# Nanobody design against a barstar domain-containing protein

The target is a barstar (barnase inhibitor) domain-containing protein from Comamonadaceae, and its sequence here may cover only one domain.

Target sequence: MSYYTRLELSWDDGDYAAGDMTPEAVLLAARPFVVASDWGVEDVLSDLRESAEGNGLDRQGYNRIVAFDLIELIATVSRAYPDVTFYARGVGEEYFDTWARHFRGGAVLWEFGPFDPD

Starting nanobody, numbered sequentially along the chain: QVQLVESGGALVQPGGSLRLSCAASGFTVSTYAMRWYRQAPGKEREWVAGMSNSGSFRSYEDSVKGRFTISRDDARNTVYLQMNSLKPEDTAVYYCNVKIDGNYWGQGTQVTVSS

The two are predicted to dock like this:
Amino acid sequence: MSYYTRLELSWDDGDYAAGDMTPEAVLLAARPFVVASDWGVEDVLSDLRESAEGNGLDRQGYNRIVAFDLIELIATVSRAYPDVTFYARGVGEEYFDTWARHFRGGAVLWEFGPFDPD
Amino acid sequence: QVQLVESGGALVQPGGSLRLSCAASGFTVSTYAMRWYRQAPGKEREWVAGMSNSGSFRSYEDSVKGRFTISRDDARNTVYLQMNSLKPEDTAVYYCNVKIDGNYWGQGTQVTVSS
């Protein structure tokens, strides 16, 4: 029934002034996508705040929102802030469900996993 | 304007193959994740397959894994679903989906697997 994925999210805002890229900015960009996905908005945005605040791997994580969905969510955030490089790292309950992505402008610059167990 | 048009649905015998196409316009298919869904009579729409925007991560529902393959032709702005070893339980209307500022769906294409 349940399946939890933990997500750590960070960024390099290079040319942005200090403080321009914040967890609140991440949530702002994500909210329309979360609504469109028919996910529990309050729960998902709370999880995403923890991810963006550097606490995502220390929490229980996202229930029933898996690697494919989280990758799409962060790509969406990345499209909203095209001059920011985002770093996402995910860990699901299964050992092969470990992954990472680097995003800029929604495009994947670098990727690792998740792996097919079969 | 975002538009998805599915095609390739047909009547086939069990064990047969079909390739479904989803022609997209109003956006570039490599910008967003693309998904296939299906809906059998009297059932809820169910997810079948998905492909990430980079194209490198493809995911499948357990019942179609190993039989169905999602793919993409960026030059034609088209997504495909190759369906092999078809079974009667694969009978459904198949829909292509993209999530941008909301969900967009095509009209669907009917696949019927029957002897």
């Amino acid at each position: 029934m349940s399946y939890y994925t933990r997500l750590e999210l960070s960024w390099d805002d290079g040319d942005y002034a200090a403080g321009d890229m914040t967890p609140e900015a991440v949530l702002l960009a994500a909210r329309p996508f979360v609504v469109a996905s028919d996910w529990g908005v309050e729960d998902v945005l709370s999880d995403l705040r923890e991810s963006a605040e550097g606490n995502g791997l220390d929490r229980q994580g996202y229930n029933r929102i898996v690697a494919f969905d989280l990758i799409e969510l962060i790509a969406t955030v990345s499209r909203a802030y095209p001059d920011v490089t985002f770093y996402a790292r995910g860990v699901g309950e299964e050992y092969f469900d470990t992954w990472a992505r680097h995003f800029r402008g929604g495009a994947v610059l670098w990727e690792f996993g998740p792996f097919d167990p079969d | 304007q975002v538009q998805l048009v599915e095609s390739g649905g047909a009547l086939v015998q069990p064990g047969g193959s079909l390739r479904l196409s989803c022609a997209a316009s109003g956006f570039t298919v490599s910008t967003y994740a693309m998904r296939w869904y299906r809906q059998a009579p009297g059932k809820e729409r169910e997810w079948v397959a998905g492909m990430s925007n980079s194209g490198s991560f493809r995911s499948y529902e357990d019942s179609v894994k190993g039989r169905f393959t999602i793919s993409r032709d960026d030059a034609r702005n088209t997504v495909y679903l190759q369906m092999n070893s078809l079974k009667p339980e694969d009978t459904a209307v198949y829909y292509c989906n993209v999530k941008i500022d909301g969900n967009y769906w095509g009209q669907g294409t009917q696949v019927t697997v029957s002897s």

All structures and outcomes were computed, not measured, with each edit judged by comparing predicted interfaces.

## The polar contacts of CDR2 and CDR3

Trial 1 made S59R in the binder's CDR2, and the modelled interaction became weaker. Ser59 had only grazed the target's Phe68. The longer arginine lost that contact and brushed the target's Pro114, Phe115 and Asp116 instead, without forming a salt bridge to the aspartate. A flexible, charged side chain may have gained too little from such light contact to pay for its placement. The starting design remained the parent sequence, the running best on which each edit was made and against which it was judged.

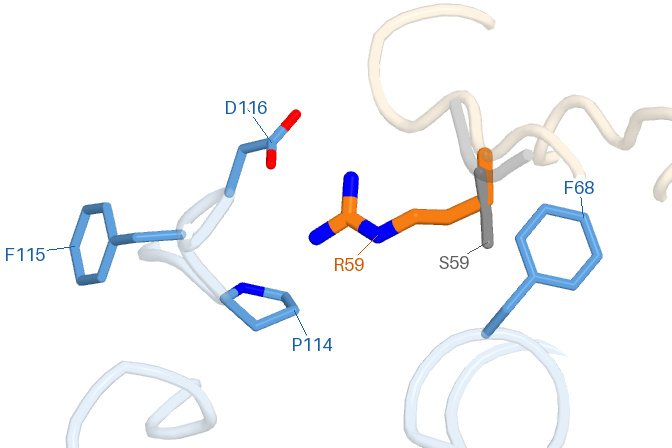
Close-up of S59R with the old side chain in gray, the new one in orange, and target residues Phe68, Pro114, Phe115 and Asp116 in blue. The close-ups each come from a single predicted structure, whose polar contacts are dashed; some don't hold up in repeat predictions, and the text doesn't count them.

With S56Q, also in CDR2, trial 2 was predicted to bind much more weakly. The binder's Ser56 had donated a hydrogen bond to Glu111, on a strand of the target. Glutamine can donate hydrogen bonds too, but from farther out, so it may have been unable to fit the same space. The variant had no reliable placement on the target, and the edit was dropped.

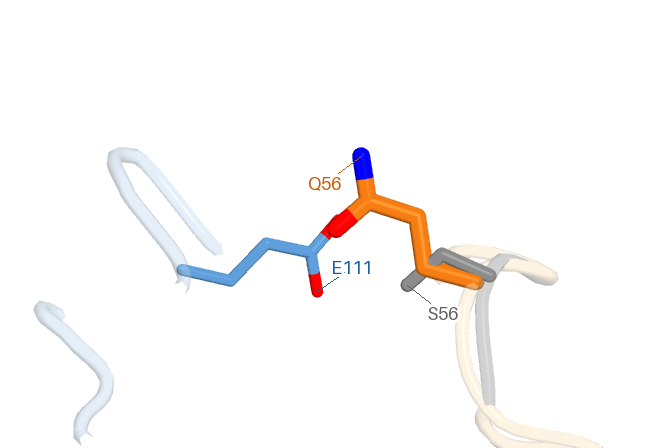
Close-up of S56Q and target Glu111, with the variant laid onto the earlier design's pose.

Trial 3 tried K99R in CDR3, and the modelled interaction weakened sharply. The binder's Lys99 had packed against Phe33 and hydrogen-bonded to Ser37, both helical residues of the target. Arginine keeps the positive charge but ends in a broader, flat group that may have been harder to accommodate. The predicted complex was too uncertain to show where that group went, and lysine stayed.

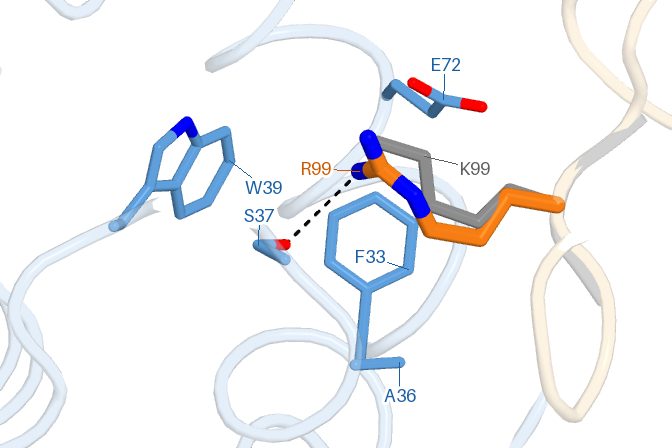
Close-up of K99R with target residues Phe33, Ala36, Ser37, Trp39 and Glu72.

In trial 4, S56A left the nanobody predicted to bind far more weakly, again without a dependable pose. Alanine is close to serine in size but lacks the hydroxyl that bonded to the target's Glu111. Since a longer polar residue had also fared badly, the position appeared to need both a short reach and a hydrogen-bond donor. Ser56 was retained.

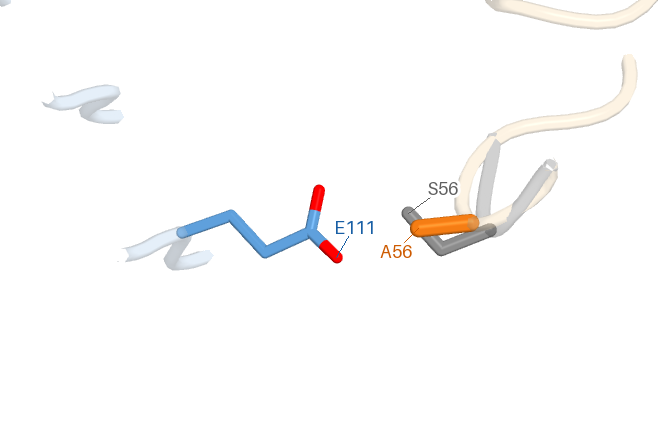
Close-up of S56A beside target Glu111, the variant superimposed on the earlier design's pose.

The CDR3 edit N103D, in trial 5, made the modelled interaction much weaker. The binder's Asn103 had formed a hydrogen bond to the backbone of the target's Ala36. Aspartate has nearly the same shape, but it replaces the amide donor with a negative charge, which would be a poor partner for a backbone carbonyl. That explanation is an inference, as the variant could not be placed with confidence. It was not carried forward.

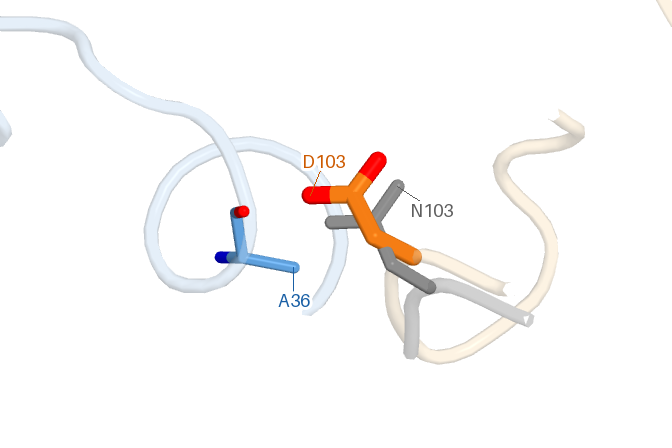
Close-up of N103D with target residue Ala36.

## The surfaces around Phe68 and Arg79

Trial 6 introduced F57Q in CDR2, and predicted binding became far weaker. The binder's Phe57 had rested against a nonpolar patch made of the target's Ala67, Phe68, Ile71 and Pro114. A polar amide is probably a poor cover for such a surface, because it gives up contact with water and finds few hydrogen-bond partners in return. No trustworthy pose emerged, and the parent sequence was unchanged.

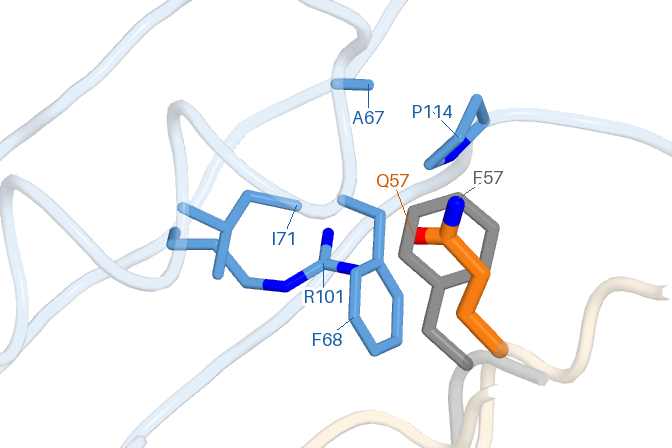
Close-up of F57Q with target residues Ala67, Phe68, Ile71, Arg101 and Pro114.

F57L, the edit in trial 7, made the modelled interaction stronger. Leucine still packed against the target's Phe68 and Pro114, but no longer against Ala67 and Ile71. The gain therefore did not come from touching more of the patch. A smaller hydrophobic side chain may simply have fitted between Phe68 and Pro114 more comfortably than the ring. The Leu57 design became the parent sequence.

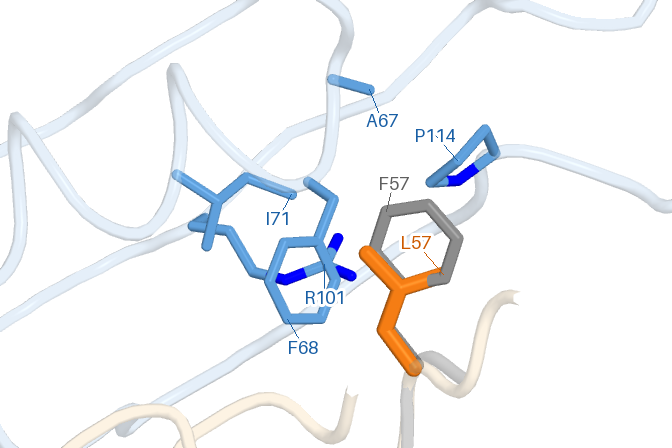
Close-up of F57L with target residues Ala67, Phe68, Ile71, Arg101 and Pro114.

Trial 8 repeated S59R, now alongside Leu57, and this variant was predicted to bind more tightly. Arg59 kept the light contact that serine had made with the target's Phe68 and also skimmed Pro114 and Phe115. Elsewhere, the binder's Lys99 stopped packing against the target's Ala36.

The only sequence difference from trial 1 was at binder position 57, so the value of the arginine depended on that neighbor. Leucine may have left it room to stay near Phe68, although contacts this faint do not fully explain the reversal. The parent sequence now carried F57L and S59R.

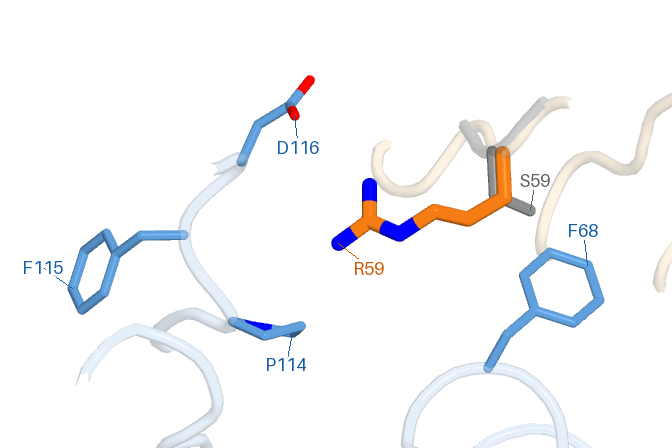
Close-up of S59R with target residues Phe68, Pro114, Phe115 and Asp116.

In trial 9, the CDR1 edit Y32N produced a much weaker modelled interaction. The binder's Tyr32 had packed against Arg79, in a helix of the target. Asparagine formed a hydrogen bond to that arginine instead, and the binder's Lys99 gained packing against the target's Ser37. An aromatic ring offers arginine a broad face to lie on, and an exposed hydrogen bond that competes with water was probably a poor substitute. Tyr32 stayed.

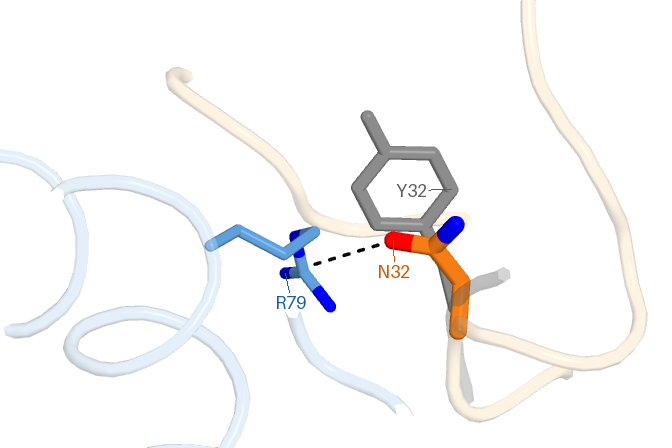
Close-up of Y32N with target residue Arg79.

Trial 10 made R59G, and the design was predicted to bind far more weakly. Glycine has no side chain to continue the light contacts of Arg59 with the target's Phe68, Pro114 and Phe115, and the resulting pose was unreliable. Those contacts seem too slight to explain the whole loss, especially since serine had been tolerated. Glycine may also have loosened the binder's backbone near Leu57. Arg59 was kept.

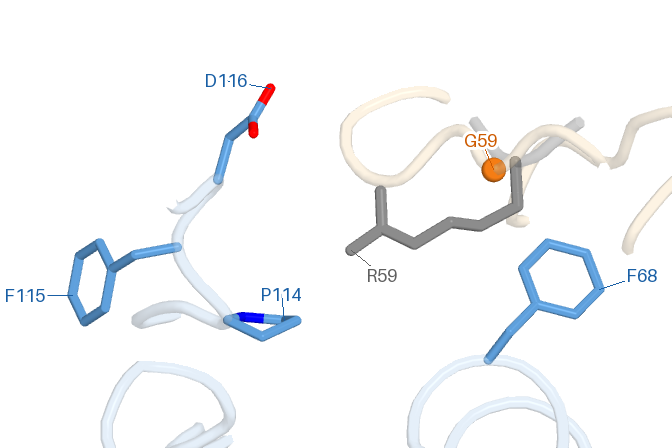
Close-up of R59G with target residues Phe68, Pro114, Phe115 and Asp116.

After L57Y in trial 11, the modelled interaction was much weaker. Tyrosine preserved leucine's packing on the target's Phe68 and Pro114 and reached Ile71 as well, while the binder's Arg59 settled more closely against Phe68. The added contacts do not account for the outcome. The ring may have crowded the site, or its hydroxyl may have been poorly satisfied on the nonpolar patch. The edit was set aside.

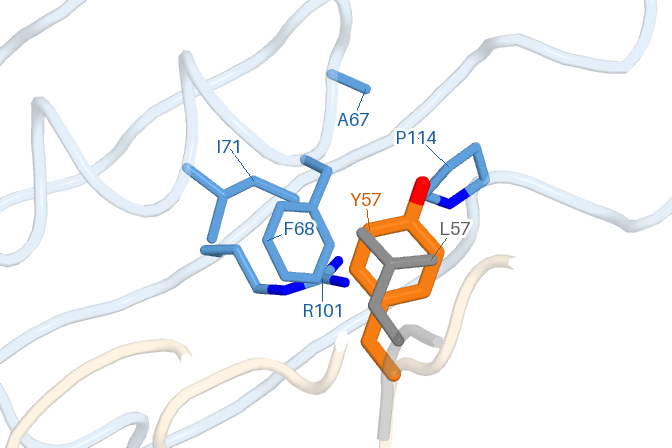
Close-up of L57Y with target residues Ala67, Phe68, Ile71, Arg101 and Pro114.

Trial 12 tested L57I, for which predicted binding was far weaker. Isoleucine packed against the same target residues as leucine, Phe68 and Pro114, and the binder's Ser52 gained packing on Phe68, so the contacts offer no explanation. Isoleucine branches right next to the backbone, unlike leucine or phenylalanine, and this could have strained the loop. Being hydrophobic and of the same size was apparently not enough, and Leu57 remained.

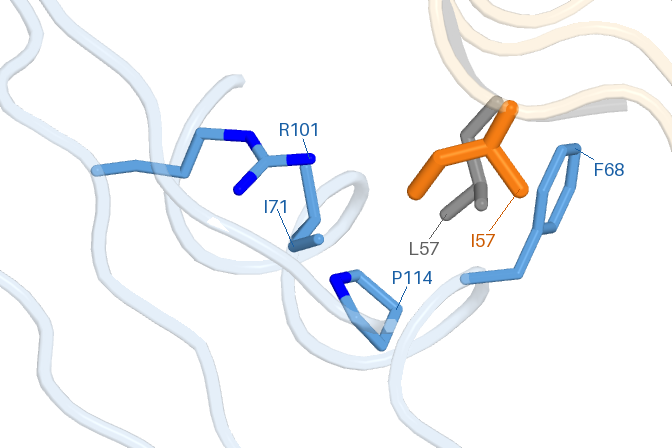
Close-up of L57I with target residues Phe68, Ile71, Arg101 and Pro114.

## The Phe33 helix and the CDR2 loop

Trial 13 returned to K99R, this time with Leu57 and Arg59 present, and the modelled interaction got weaker. Like lysine, the arginine packed on the target's Phe33 and hydrogen-bonded to Ser37, and it added a salt bridge to Glu72. That ion pair brought no net benefit, perhaps because partly burying a bulky charged group cost more than the pairing returned. Arginine had now lost ground in both backgrounds, and it was not adopted.

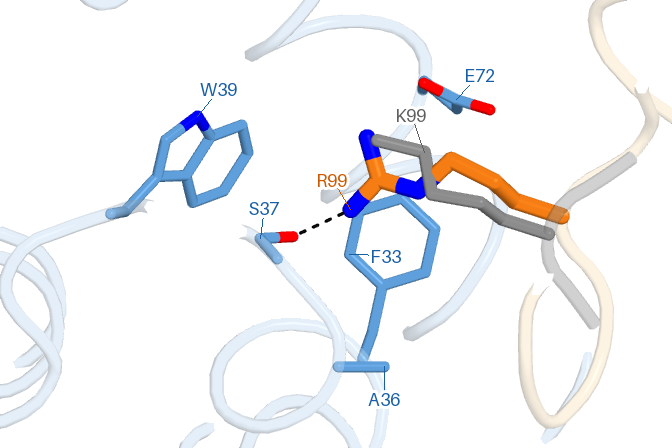
Close-up of K99R with target residues Phe33, Ala36, Ser37, Trp39 and Glu72.

The L57Q variant of trial 14 was predicted to bind much more weakly and could not be positioned reliably. Leu57 had given the target's Phe68 and Pro114 a compact nonpolar partner. Glutamine is not much different in size, which suggested that its polarity was the problem, in agreement with trial 6. The parent sequence kept leucine.

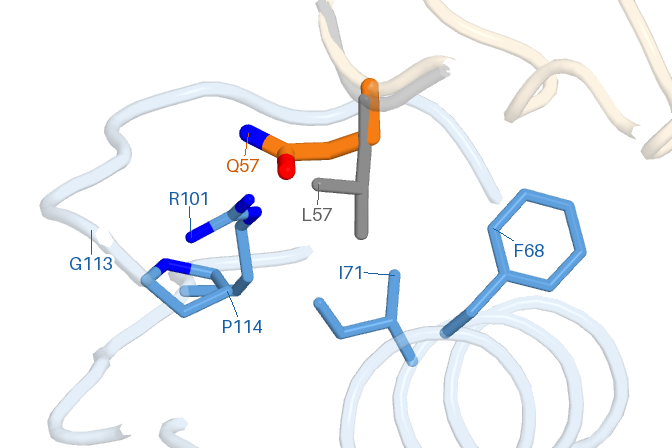
Close-up of L57Q laid onto the earlier design's pose, with target residues Phe68, Ile71, Arg101, Gly113 and Pro114.

In trial 15, S56M weakened the modelled interaction greatly and left the pose uncertain. Methionine is long and nonpolar and cannot replace the serine's hydrogen bond to the target's Glu111. It combined the likely drawbacks of glutamine and alanine, reinforcing the inference that a small donor suits this position. Ser56 stayed in place.

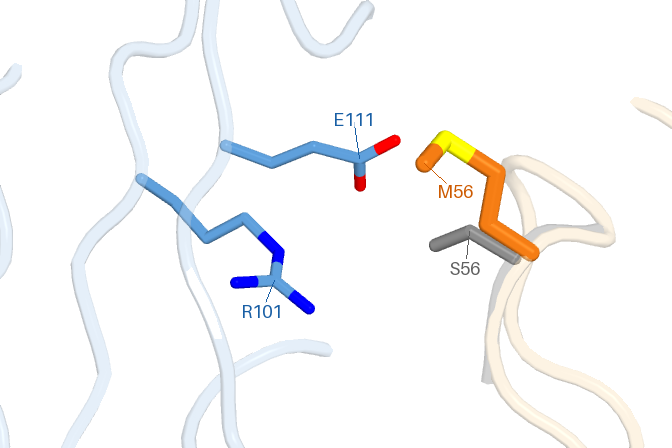
Close-up of S56M on the earlier design's pose, with target residues Arg101 and Glu111.

S52P, in trial 16, gave a nanobody predicted to bind far more weakly, with no credible placement on the target. Ser52 in CDR2 had made only glancing contact with the target's Phe68, so little direct interaction was at stake. Proline restricts the backbone and removes its amide hydrogen. It may have distorted the loop that presents the binder's Asn53, Ser54, Ser56 and Leu57 to the target. The edit was discarded.

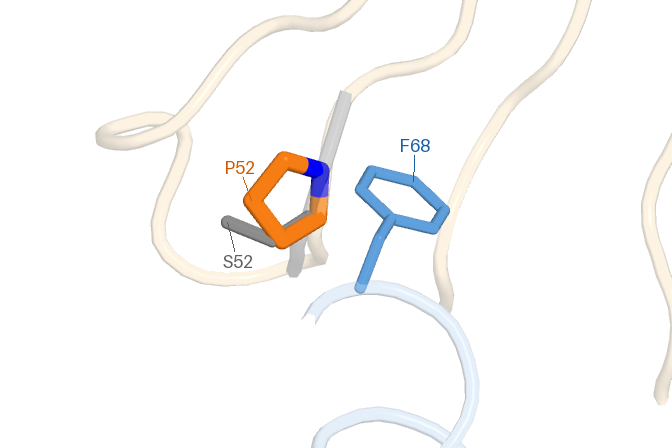
Close-up of S52P and target Phe68, with the variant overlaid on the earlier design's pose.

Trial 17 made K99I in CDR3, and the modelled interaction became much stronger. Isoleucine kept the packing on the target's Phe33 and packed against Ser37 in place of lysine's hydrogen bond. Nearby, the binder's Ala33 gained a backbone hydrogen bond to the target's Glu72, while the binder's Arg35 lost a salt bridge to that glutamate.

Together with the arginine trials, this suggested that the site valued nonpolar contact with Phe33 over a positive charge. The rearrangement around Glu72 may also have contributed. The edit was kept.

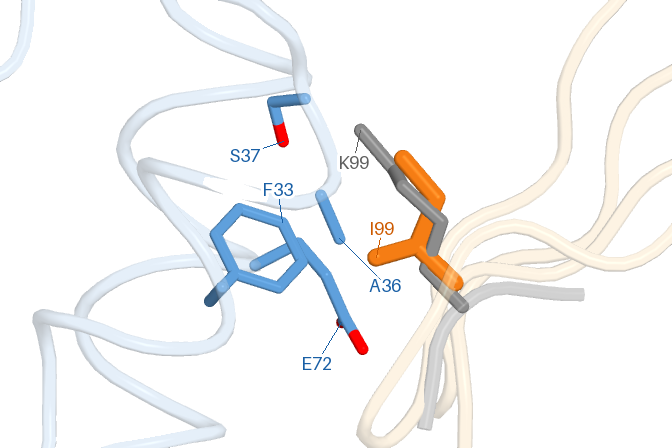
Close-up of K99I with target residues Phe33, Ala36, Ser37 and Glu72.

## The resulting design

The best design overall carried F57L, S59R and K99I. It was predicted to bind much more tightly than the starting nanobody, and its interface was modelled with confidence.

Final sequence: QVQLVESGGALVQPGGSLRLSCAASGFTVSTYAMRWYRQAPGKEREWVAGMSNSGSLRRYEDSVKGRFTISRDDARNTVYLQMNSLKPEDTAVYYCNVIIDGNYWGQGTQVTVSS

In this complex, the binder's Arg59 hydrogen-bonded to the backbone of the target's Pro114, and the framework residue Lys65 formed a salt bridge with the target's Asp116. The binder's Ser54 still packed on the target's Val108 but no longer had its original hydrogen bond to Glu111.

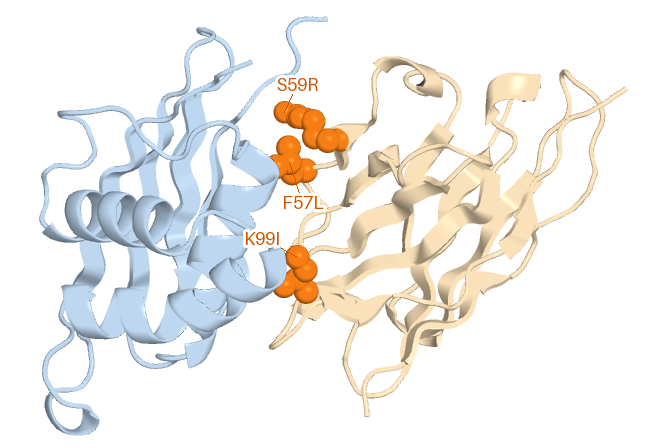
The whole final complex, with the target in pale blue, the binder in pale orange, and the side chains that differ from the start as orange spheres.

## What this target wants from a binder

The predictions favored compact hydrophobic side chains at two sites: leucine at binder position 57, against the target's Phe68 and Pro114, and isoleucine at position 99, against Phe33 and Ser37. Shape appeared to matter at 57, where isoleucine, tyrosine and glutamine all did much worse than leucine. Arginine was preferred at position 59, but only once Leu57 was present.

Around those sites, the predictions favored a small hydroxyl at binder position 56 for the target's Glu111, a neutral amide at 103 for the Ala36 backbone, and an aromatic ring at 32 for Arg79. The binder's Thr31, Ala33, Arg35 and Asn53 also held contacts from start to finish, with the target's Arg79, Phe68 and Glu72, Phe68 and Asp69, and Gly106 respectively, but they were never varied.

The modelled results argued against arginine at binder position 99, a negative charge at 103, a longer or nonpolar residue at 56, proline at 52 and glycine at 59. They also cautioned against counting on a new hydrogen bond or salt bridge, since the predictions on this target more often favored a well-fitted side chain than an added contact.